A nanobody against glycine cleavage system H protein

The starting design is a 113-residue nanobody that sits side-on against the glycine cleavage system H protein of a bdelloid rotifer, using its framework as well as its CDR loops. All structures here are computed, as is every judgment of whether a change strengthens, weakens or preserves binding; nothing is measured.

Target sequence: MSFIFPLRHCSRLLLLNNQIPRFFSVSSAVLQNTSTSDFERYYTKKHEWLNIIDKNSNEVRIGISDYAQQALGEVVYCELPTIGTKYKKSDSFATLESVKAVSDCYMPIDGEITEINEKLKEEASLINKSPYEQGWLAQAKVDDKNIKDIEKSLMNEKQYQQYIKGELDNEKAT

Starting design: EVQLVESGGGVVQPGGSLRLSCVASRIDFSSSSFAWYRQTPGNQRDWLATIARSGDTYYADSVKGRFTVSRDNAKNTVYLQMNSLRPEDTALYYCRDSVILYWGQGTLVTVSS

Predicted starting complex, target first:
């Protein structure tokens, strides 16, 4: 993963895509995925992000950060996981091929894949164009214990921005 | 307004069968992936099965071989065929559009003698 700090506002520019879903049924997720608040998105040191999308089912979405997609360059192909596959934290679950390189993506937390972003089979560059919204890679269900401990094991937005800044400083020193 | 309406729940004896339906309105049904979940009181909703827009199907280990998910794009309907039902299958069953993360209202299945 490259160490170039990504511009956050490109993923935040309001993809009030044609849904402002307040899921209003008794069974609807009250998930406000239009709210990409900093405390809801978490990051690994390998530049994957994780967003809790549904606490009713303990599900998360997983992708790569804006920093990572800029460093990787234009993604032309991705190999997504199979729905129903169980992964441990740090297992490779997806592979991205850019014009420059092939890079693995690693599971941020133990989980079982419940959905993949099939649009990436047709338009892999969504990972570049919209890394936090349309460019997500997979959804996974996570054990209740592990979801409660996310803040201890992963970085929030503030911690991640500091981490990226530190990597850039180290890169210049070498 | 998007709506997902489950139906077909009811009371059945162990070993019996039920077929659940989920009718969707005001969504691009053929472009969506749908999943079935179930929930017992005090627990999170457990993923059971997914049917992709391609028609490919995937199942959790707990229901593999007993449940079959299918879709009819002409009717905007997703089905869950449940066979060889057991008391532990008793739950509130939900369908969900997994792309827009929209839940239905749920339908109750009770398996008891």
């Amino acid at each position: 993963m490259s160490f170039i700090f990504p511009l956050r506002h490109c993923s935040r520019l309001l993809l009030l895509n044609n849904q402002i879903p307040r899921f209003f049924s008794v069974s609807s997720a009250v998930l406000q995925n239009t709210s990409t608040s900093d405390f809801e998105r978490y990051y690994t040191k390998k530049h994957e992000w994780l967003n809790i999308i549904d606490k009713n089912s303990n599900e998360v979405r997983i992708g790569i950060s804006d920093y990572a997609q800029q460093a990787l360059g234009e993604v032309v192909y991705c190999e997504l996981p199979t729905i129903g596959t169980k992964y441990k934290k740090s297992d490779s679950f997806a592979t991205l091929e850019s014009v420059k390189a092939v890079s693995d993506c690693y599971m941020p937390i133990d989980g079982e894949i419940t959905e993949i972003n099939e649009k990436l089979k047709e338009e892999a560059s969504l990972i570049n164009k919209s890394p936090y919204e349309q460019g997500w890679l997979a959804q996974a269900k996570v054990d209740d214990k592990n979801i409660k401990d996310i803040e201890k094991s992963l970085m929030n937005e503030k911690q991640y921005q500091q981490y990226i800044k530190g990597e850039l400083d180290n890169e210049k020193a070498t | 307004e998007v709506q997902l309406v489950e139906s077909g729940g009811g009371v059945v004896q162990p070993g019996g069968s039920l077929r659940l339906s989920c009718v969707a309105s005001r969504i691009d049904f053929s472009s969506s992936s749908f999943a079935w979940y179930r929930q017992t009181p005090g627990n999170q909703r457990d993923w059971l099965a997914t049917i992709a827009r391609s028609g490919d199907t995937y199942y959790a280990d707990s229901v593999k071989g007993r449940f079959t998910v299918s879709r009819d794009n002409a009717k905007n309907t997703v089905y869950l065929q449940m066979n060889s039902l057991r008391p532990e299958d008793t739950a509130l069953y939900y369908c969900r559009d997994s792309v827009i993360l929209y839940w239905g209202q749920g339908t109750l299945v009770t398996v008891s003698s």

Numbering is sequential along each chain and follows no antibody scheme. In the framework, the binder's Y37, Q44, R45 and W103 gather around the target's D54 to E59, while its W47 lies against the target's I83, G84, E112 and T114. In CDR1, S33 hydrogen-bonds to the target's E115. In CDR2, T50 and Y58 lean on the target's I83, and R53 forms a salt bridge with the target's E122. In CDR3, R96 pairs with the target's D54 and E59, and L101 rests on the target's I53 and R61.

Each trial alters the working design, meaning the best so far, and is compared with it. Replacements always refer to the binder.

Trial 1. Taken on its own, I100Y appears to strongly disfavor binding in the model. I100, in CDR3, has no stable contact with the target, and with tyrosine there the complex cannot be placed reliably. Since the isoleucine has no evident partner to lose, the contacts do not explain the result. The starting design remains the working design.

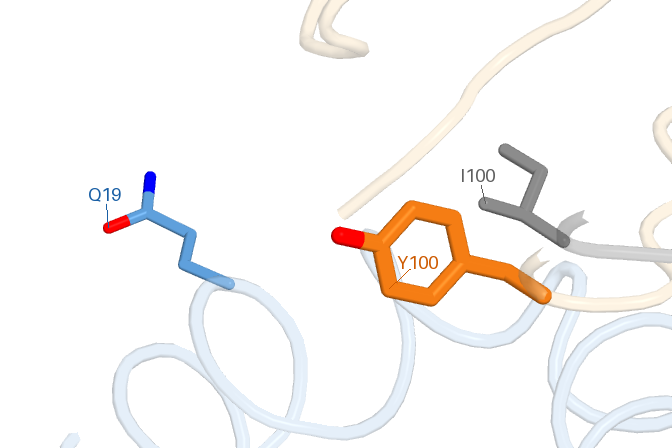
I100Y near the target's Q19, with the old side chain in gray, the new one in orange and target residues in blue. Dashes in these pictures mark polar contacts in a single prediction; some don't hold up in repeat predictions, and the text doesn't count them.

Trial 2. Given V99E, the variant is expected to far surpass the working design in binding the target. V99, in CDR3, makes a backbone hydrogen bond to the target's R61. With glutamate the pose shifts, and E99 instead forms a salt bridge with K119 on a target helix. The likely benefit is that a carboxylate can pair with a positive charge for which valine has nothing to offer, though the new pose may also contribute. V99E is carried forward.

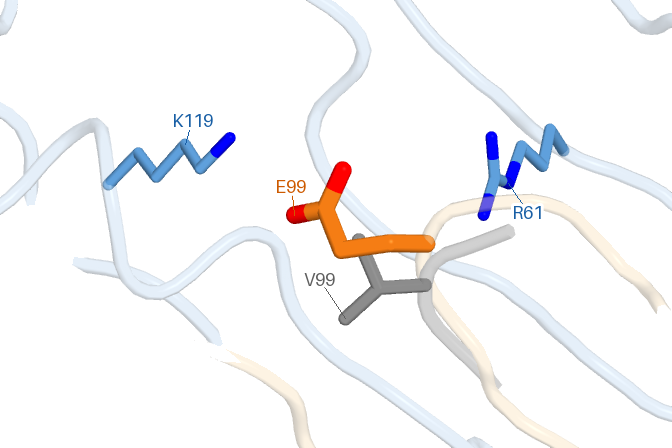
V99E with the target's R61 and K119.

Trial 3. With E99Y, predicted affinity for the target is much worsened. The pose shifts and the salt bridge to the target's K119 disappears. Y99 packs against the target's E115, K119 and W136, makes a backbone hydrogen bond to R61 and bonds to the backbone of E118. Elsewhere, the binder's R53 loses a salt bridge it has with the target's E118 in the working design. Broader contact apparently does not make up for the lost charge pairing, and E99 stays.

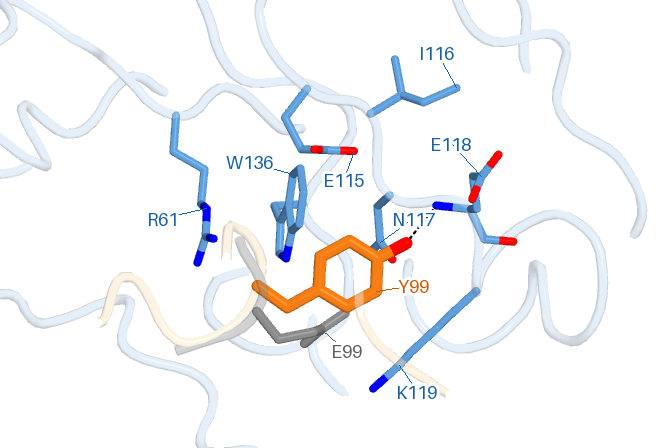
E99Y with the target's R61, E115, E118, K119 and W136, the old binder laid onto the new pose.

Trial 4. As a result of E99W, computed affinity decreases sharply. Tryptophan cannot keep the salt bridge to the target's K119, and no dependable pose emerges. Valine, tyrosine and tryptophan all trail glutamate here, which suggests that charge matters more than hydrophobic surface.

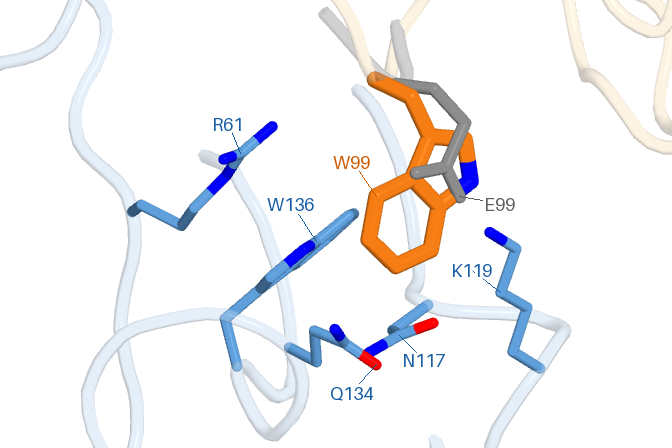
E99W with the target's R61, K119 and W136.

Trial 5. Next is S98L, which is predicted to hurt binding badly. In the working design, S98 of CDR3 lies against the target's E115 and makes a backbone hydrogen bond to its R61. The leucine variant has no trustworthy pose. A larger, nonpolar side chain is plausibly a poor fit in this charged spot.

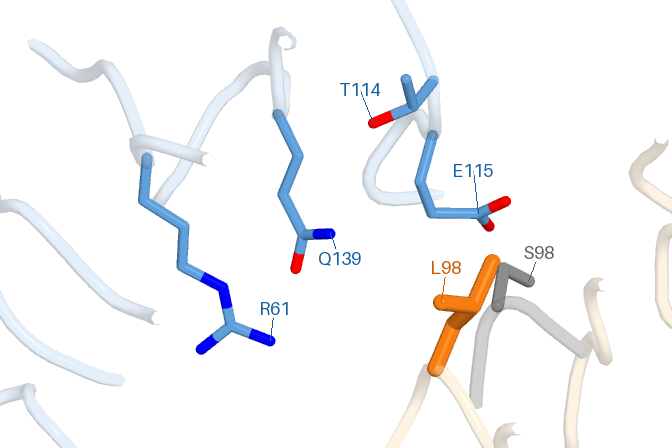
S98L with the target's R61, T114, E115 and Q139.

Trial 6. The modelled grip of the S98Y variant on the target loosens greatly. Tyrosine keeps a hydroxyl but carries it at the end of a large ring, and the way the proteins meet becomes uncertain. A hydroxyl alone does not seem enough to stand in for serine beside the target's E115.

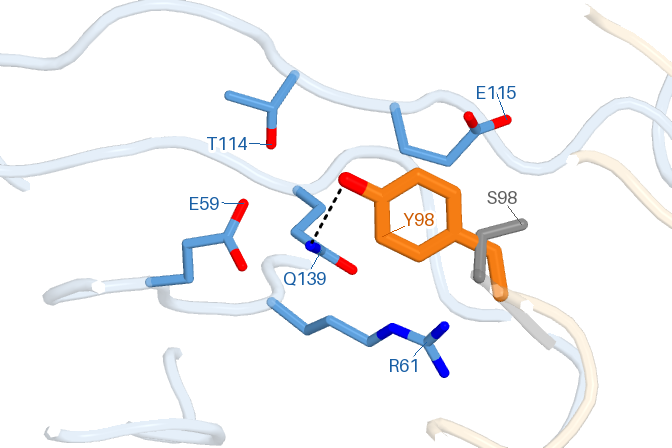
S98Y with the target's E59, R61 and E115.

Trial 7. By itself, S98R appears to weigh heavily against predicted binding. Arginine could in principle pair with the target's E115, but the complex again has no reliable arrangement. Its length may be the difficulty, and the target's nearby R61 could also repel it. S98 stays.

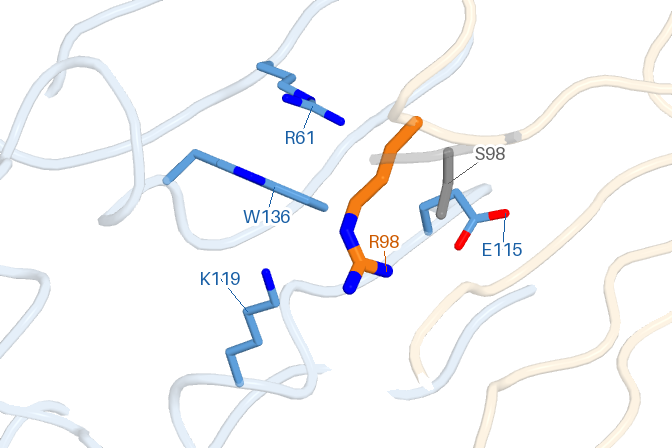
S98R with the target's R61, E115 and K119, the variant laid onto the earlier design's pose.

Trial 8. Given L101G, the variant is expected to fall far short of the working design in binding. L101, in CDR3, packs against I53 on a target strand, whereas glycine makes no lasting contact. The binder's R96 gains packing against the target's D54, evidently without compensating. The loss probably reflects the missing hydrophobic contact, and perhaps a more flexible loop.

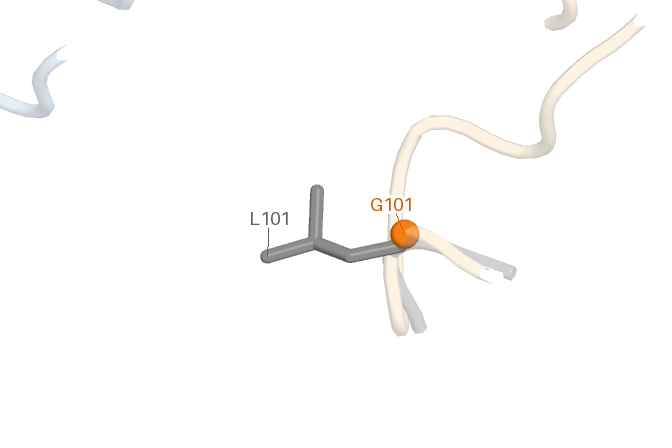
L101G, with the old binder laid onto the new pose and no target residue close enough to draw.

Trial 9. For S33N, computed affinity is much worsened. In CDR1, asparagine keeps serine's hydrogen bond to the target's E115 and adds packing there, and the binder's S98 gains a hydrogen bond to the same glutamate. However, the binder's R53 loses a backbone hydrogen bond with the target's E118. The larger amide may nudge CDR2 out of place, although the contacts hardly account for so large a drop.

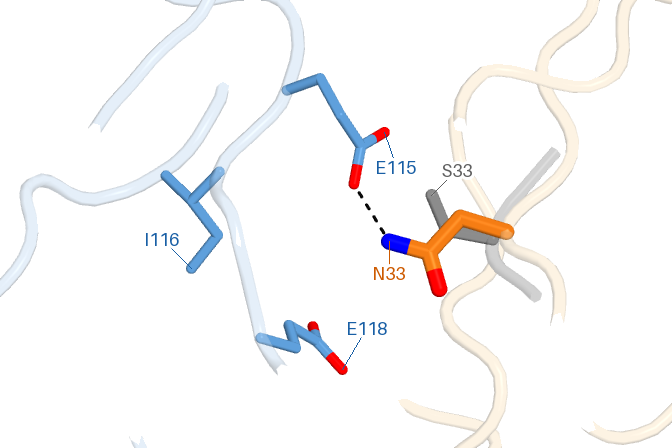
S33N with the target's E115, I116 and E118.

Trial 10. As a result of Y102F, predicted affinity roughly holds. Y102, in CDR3, has no persistent target contact, while the phenylalanine packs against the target's A29. Neither the hydroxyl nor this new contact seems to count for much. The working design keeps Y102.

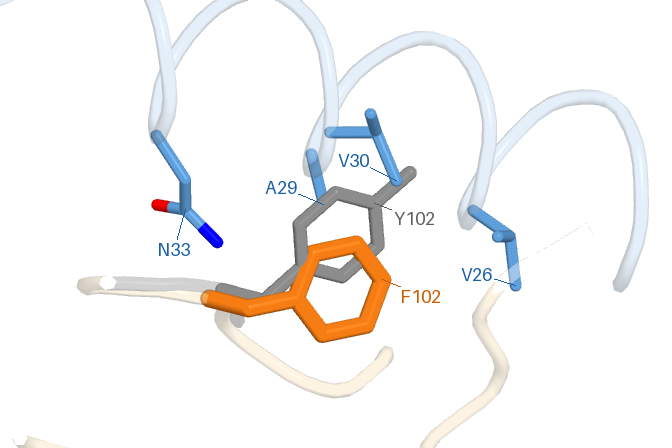
Y102F with the target's V26, A29, V30 and N33, the old binder laid onto the new pose.

Trial 11. Consider A35P, which is predicted to hurt binding. A35, at the end of CDR1, only grazes the target's E115. Proline loses that contact, and the binder's R53 loses its salt bridge with the target's E118. Proline restricts the backbone and lacks an amide hydrogen, so it may distort the structure supporting the neighboring contacts.

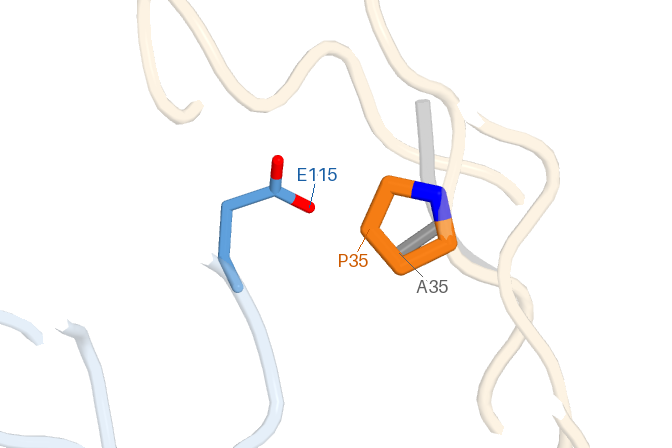
A35P with the target's E115.

Trial 12. The grip of the A52F variant is predicted to loosen considerably. A52, in CDR2, just brushes the target's E118, and with phenylalanine the model finds no convincing placement. A light contact need not mean spare room: the ring may crowd this acidic stretch of the target.

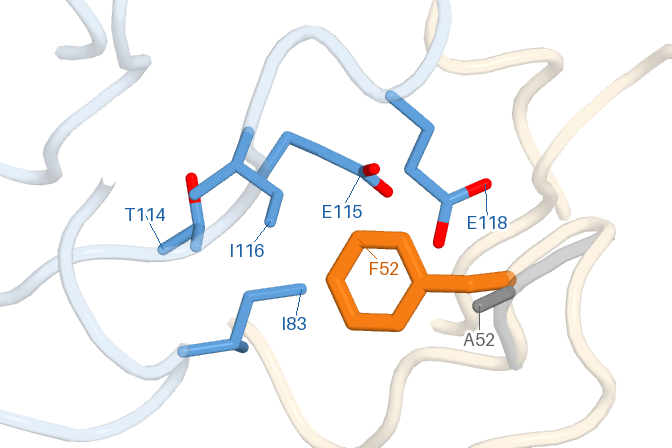
A52F with the target's I83, T114, E115 and E118, the variant laid onto the earlier design's pose.

Trial 13. Taken alone, R96G appears to strongly disfavor binding in the calculation. R96, at the base of CDR3, forms salt bridges with the target's D54 and E59. Glycine removes the charge and frees the backbone, and the pose becomes unreliable. The arginine probably anchors the binder to this acidic patch.

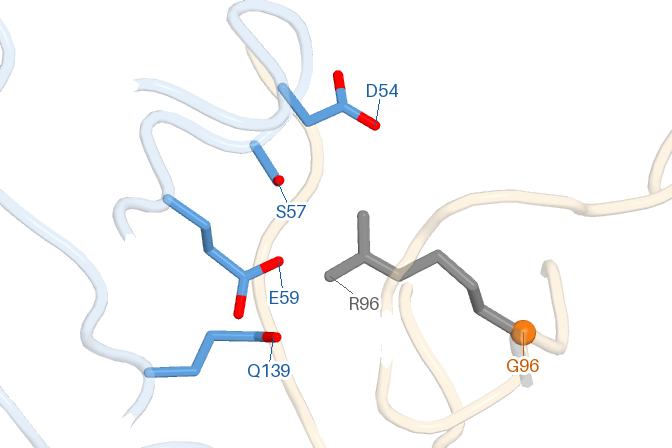
R96G with the target's D54, S57 and E59, the variant laid onto the earlier design's pose.

Trial 14. Given Y58T, the variant is expected to bind far less well than the working design. Y58, in CDR2, lies against T82 and I83 in a target loop. With threonine, no well-defined complex is obtained. The short side chain presumably cannot cover the loop as the broad aromatic ring does.

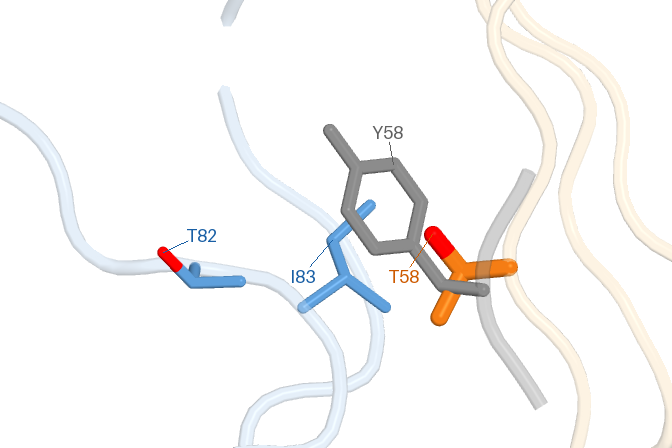
Y58T with the target's T82 and I83.

Trial 15. With S98V, modelled affinity is much worsened. Valine is only modestly larger than serine, but it is branched and nonpolar, and this variant too lacks a credible pose. The space beside the target's E115 and R61 seems to reject even a compact hydrophobic group.

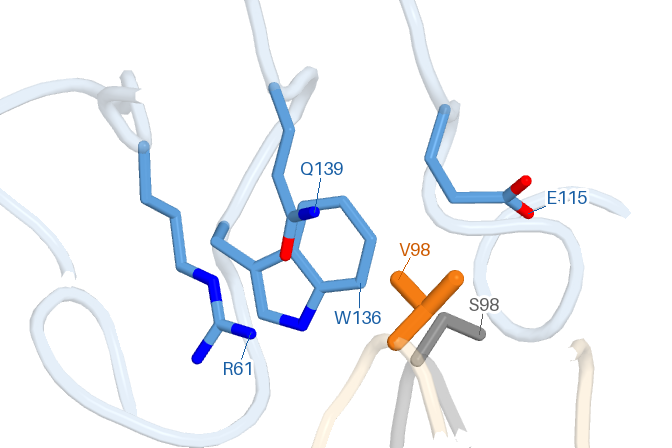
S98V with the target's R61, E115, W136 and Q139.

Trial 16. As a result of S98N, predicted affinity decreases, though less than with the other replacements at this position. N98 packs against the target's E115 and hydrogen-bonds to it. The backbone bond to the target's R61 is gone, as is the one between the binder's R53 and the target's E118. Together, the variants suggest that position 98 needs to be both small and polar. Serine is retained.

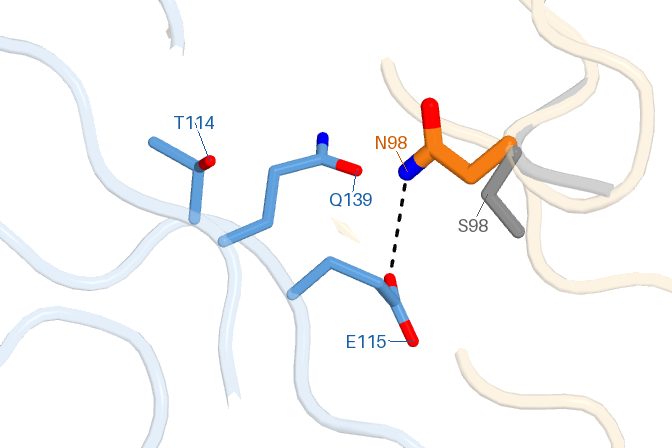
S98N with the target's T114, E115 and Q139, the old binder laid onto the new pose.

Trial 17. Now T50S, which is expected to hurt binding. In CDR2, serine keeps threonine's hydrogen bond to the backbone of the target's T114 but no longer packs against its I83. The binder's S98 gains a hydrogen bond to the target's E115, and E99 gains a backbone bond to the target's R61 and packing against K119. Meanwhile, the binder's S33 loses its bond to E115, and R53 loses both its backbone bond and its salt bridge with the target's E118. Threonine's methyl group may help seat CDR1 and CDR2, so T50 stays.

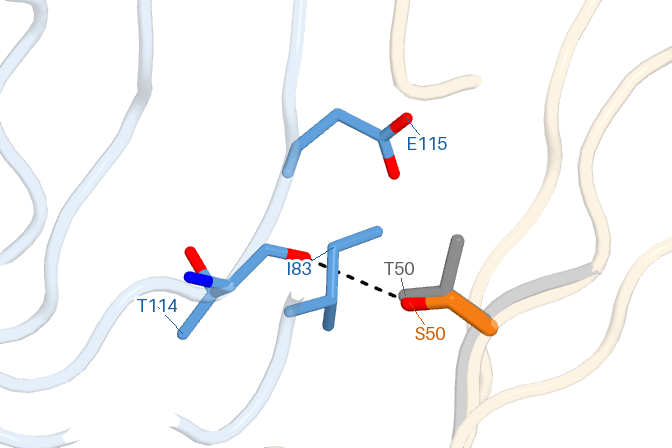
T50S with the target's I83, T114 and E115, the old binder laid onto the new pose.

Trial 18. The predicted grip of the I100Y variant, now made with E99 in place, tightens. Neither isoleucine nor tyrosine holds a stable target contact, but the binder's S33 gains a hydrogen bond to the target's E118, and its S98 gains one to E115. The effect is probably indirect, perhaps through the shape of CDR3. The same replacement fares very poorly beside V99 in trial 1, so its value appears to depend on its neighbor. I100Y is carried forward.

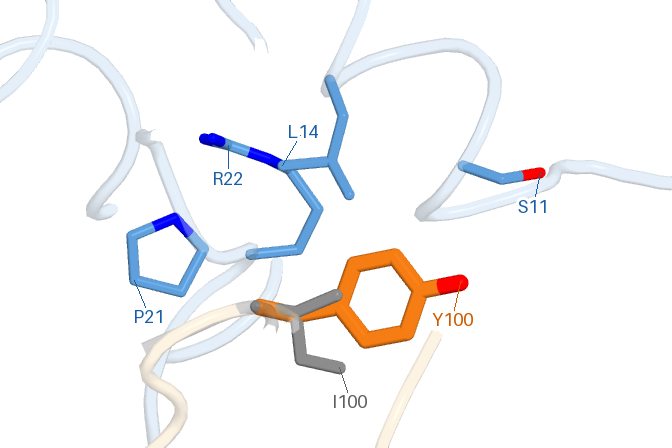
I100Y with the target's S11, L14, P21 and R22, the old binder laid onto the new pose.

The best design overall is V99E+I100Y. It is predicted to bind far better than the starting design, and its interface is modelled with confidence.

Final design: EVQLVESGGGVVQPGGSLRLSCVASRIDFSSSSFAWYRQTPGNQRDWLATIARSGDTYYADSVKGRFTVSRDNAKNTVYLQMNSLRPEDTALYYCRDSEYLYWGQGTLVTVSS

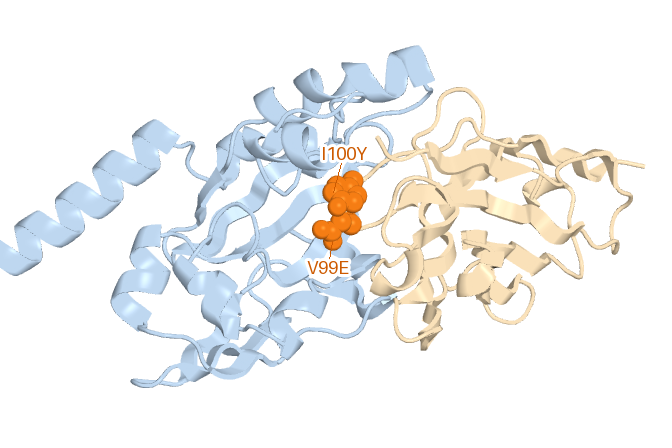
The whole final complex, with the target in pale blue, the binder in pale orange and the side chains of V99E+I100Y as orange spheres.

Against this target, the predictions favor matched charges on the binder: arginine at 96 for the target's D54 and E59, and glutamate at 99 for its K119. They favor substantial packing side chains at 58 and 101, with tyrosine on the target's T82 and I83 and leucine on its I53. Threonine suits position 50, where it both packs against the target's I83 and bonds to the backbone of T114. Around the target's E115 and E118, small residues fare best: serine at 33 and 98, and alanine at 35 and 52. Tyrosine at 100 is favored only alongside E99, while 102 accepts tyrosine or phenylalanine.

Other parts of the final interface are never varied, so their importance is untested. The binder's Y37, Q44, R45, W47 and W103 keep the framework against the target, and its E1 touches the target's V30. The binder's R53, D46 and D61 form salt bridges with the target's E122, K141 and K86, respectively.

The predictions argue against enlarging 33, 52 or 98, putting proline at 35, trading the charge at 99 for an aromatic ring, and trimming 50, 58, 96 or 101. An added contact near the target's E115 is no assurance of better predicted binding, especially when contacts elsewhere are lost with it.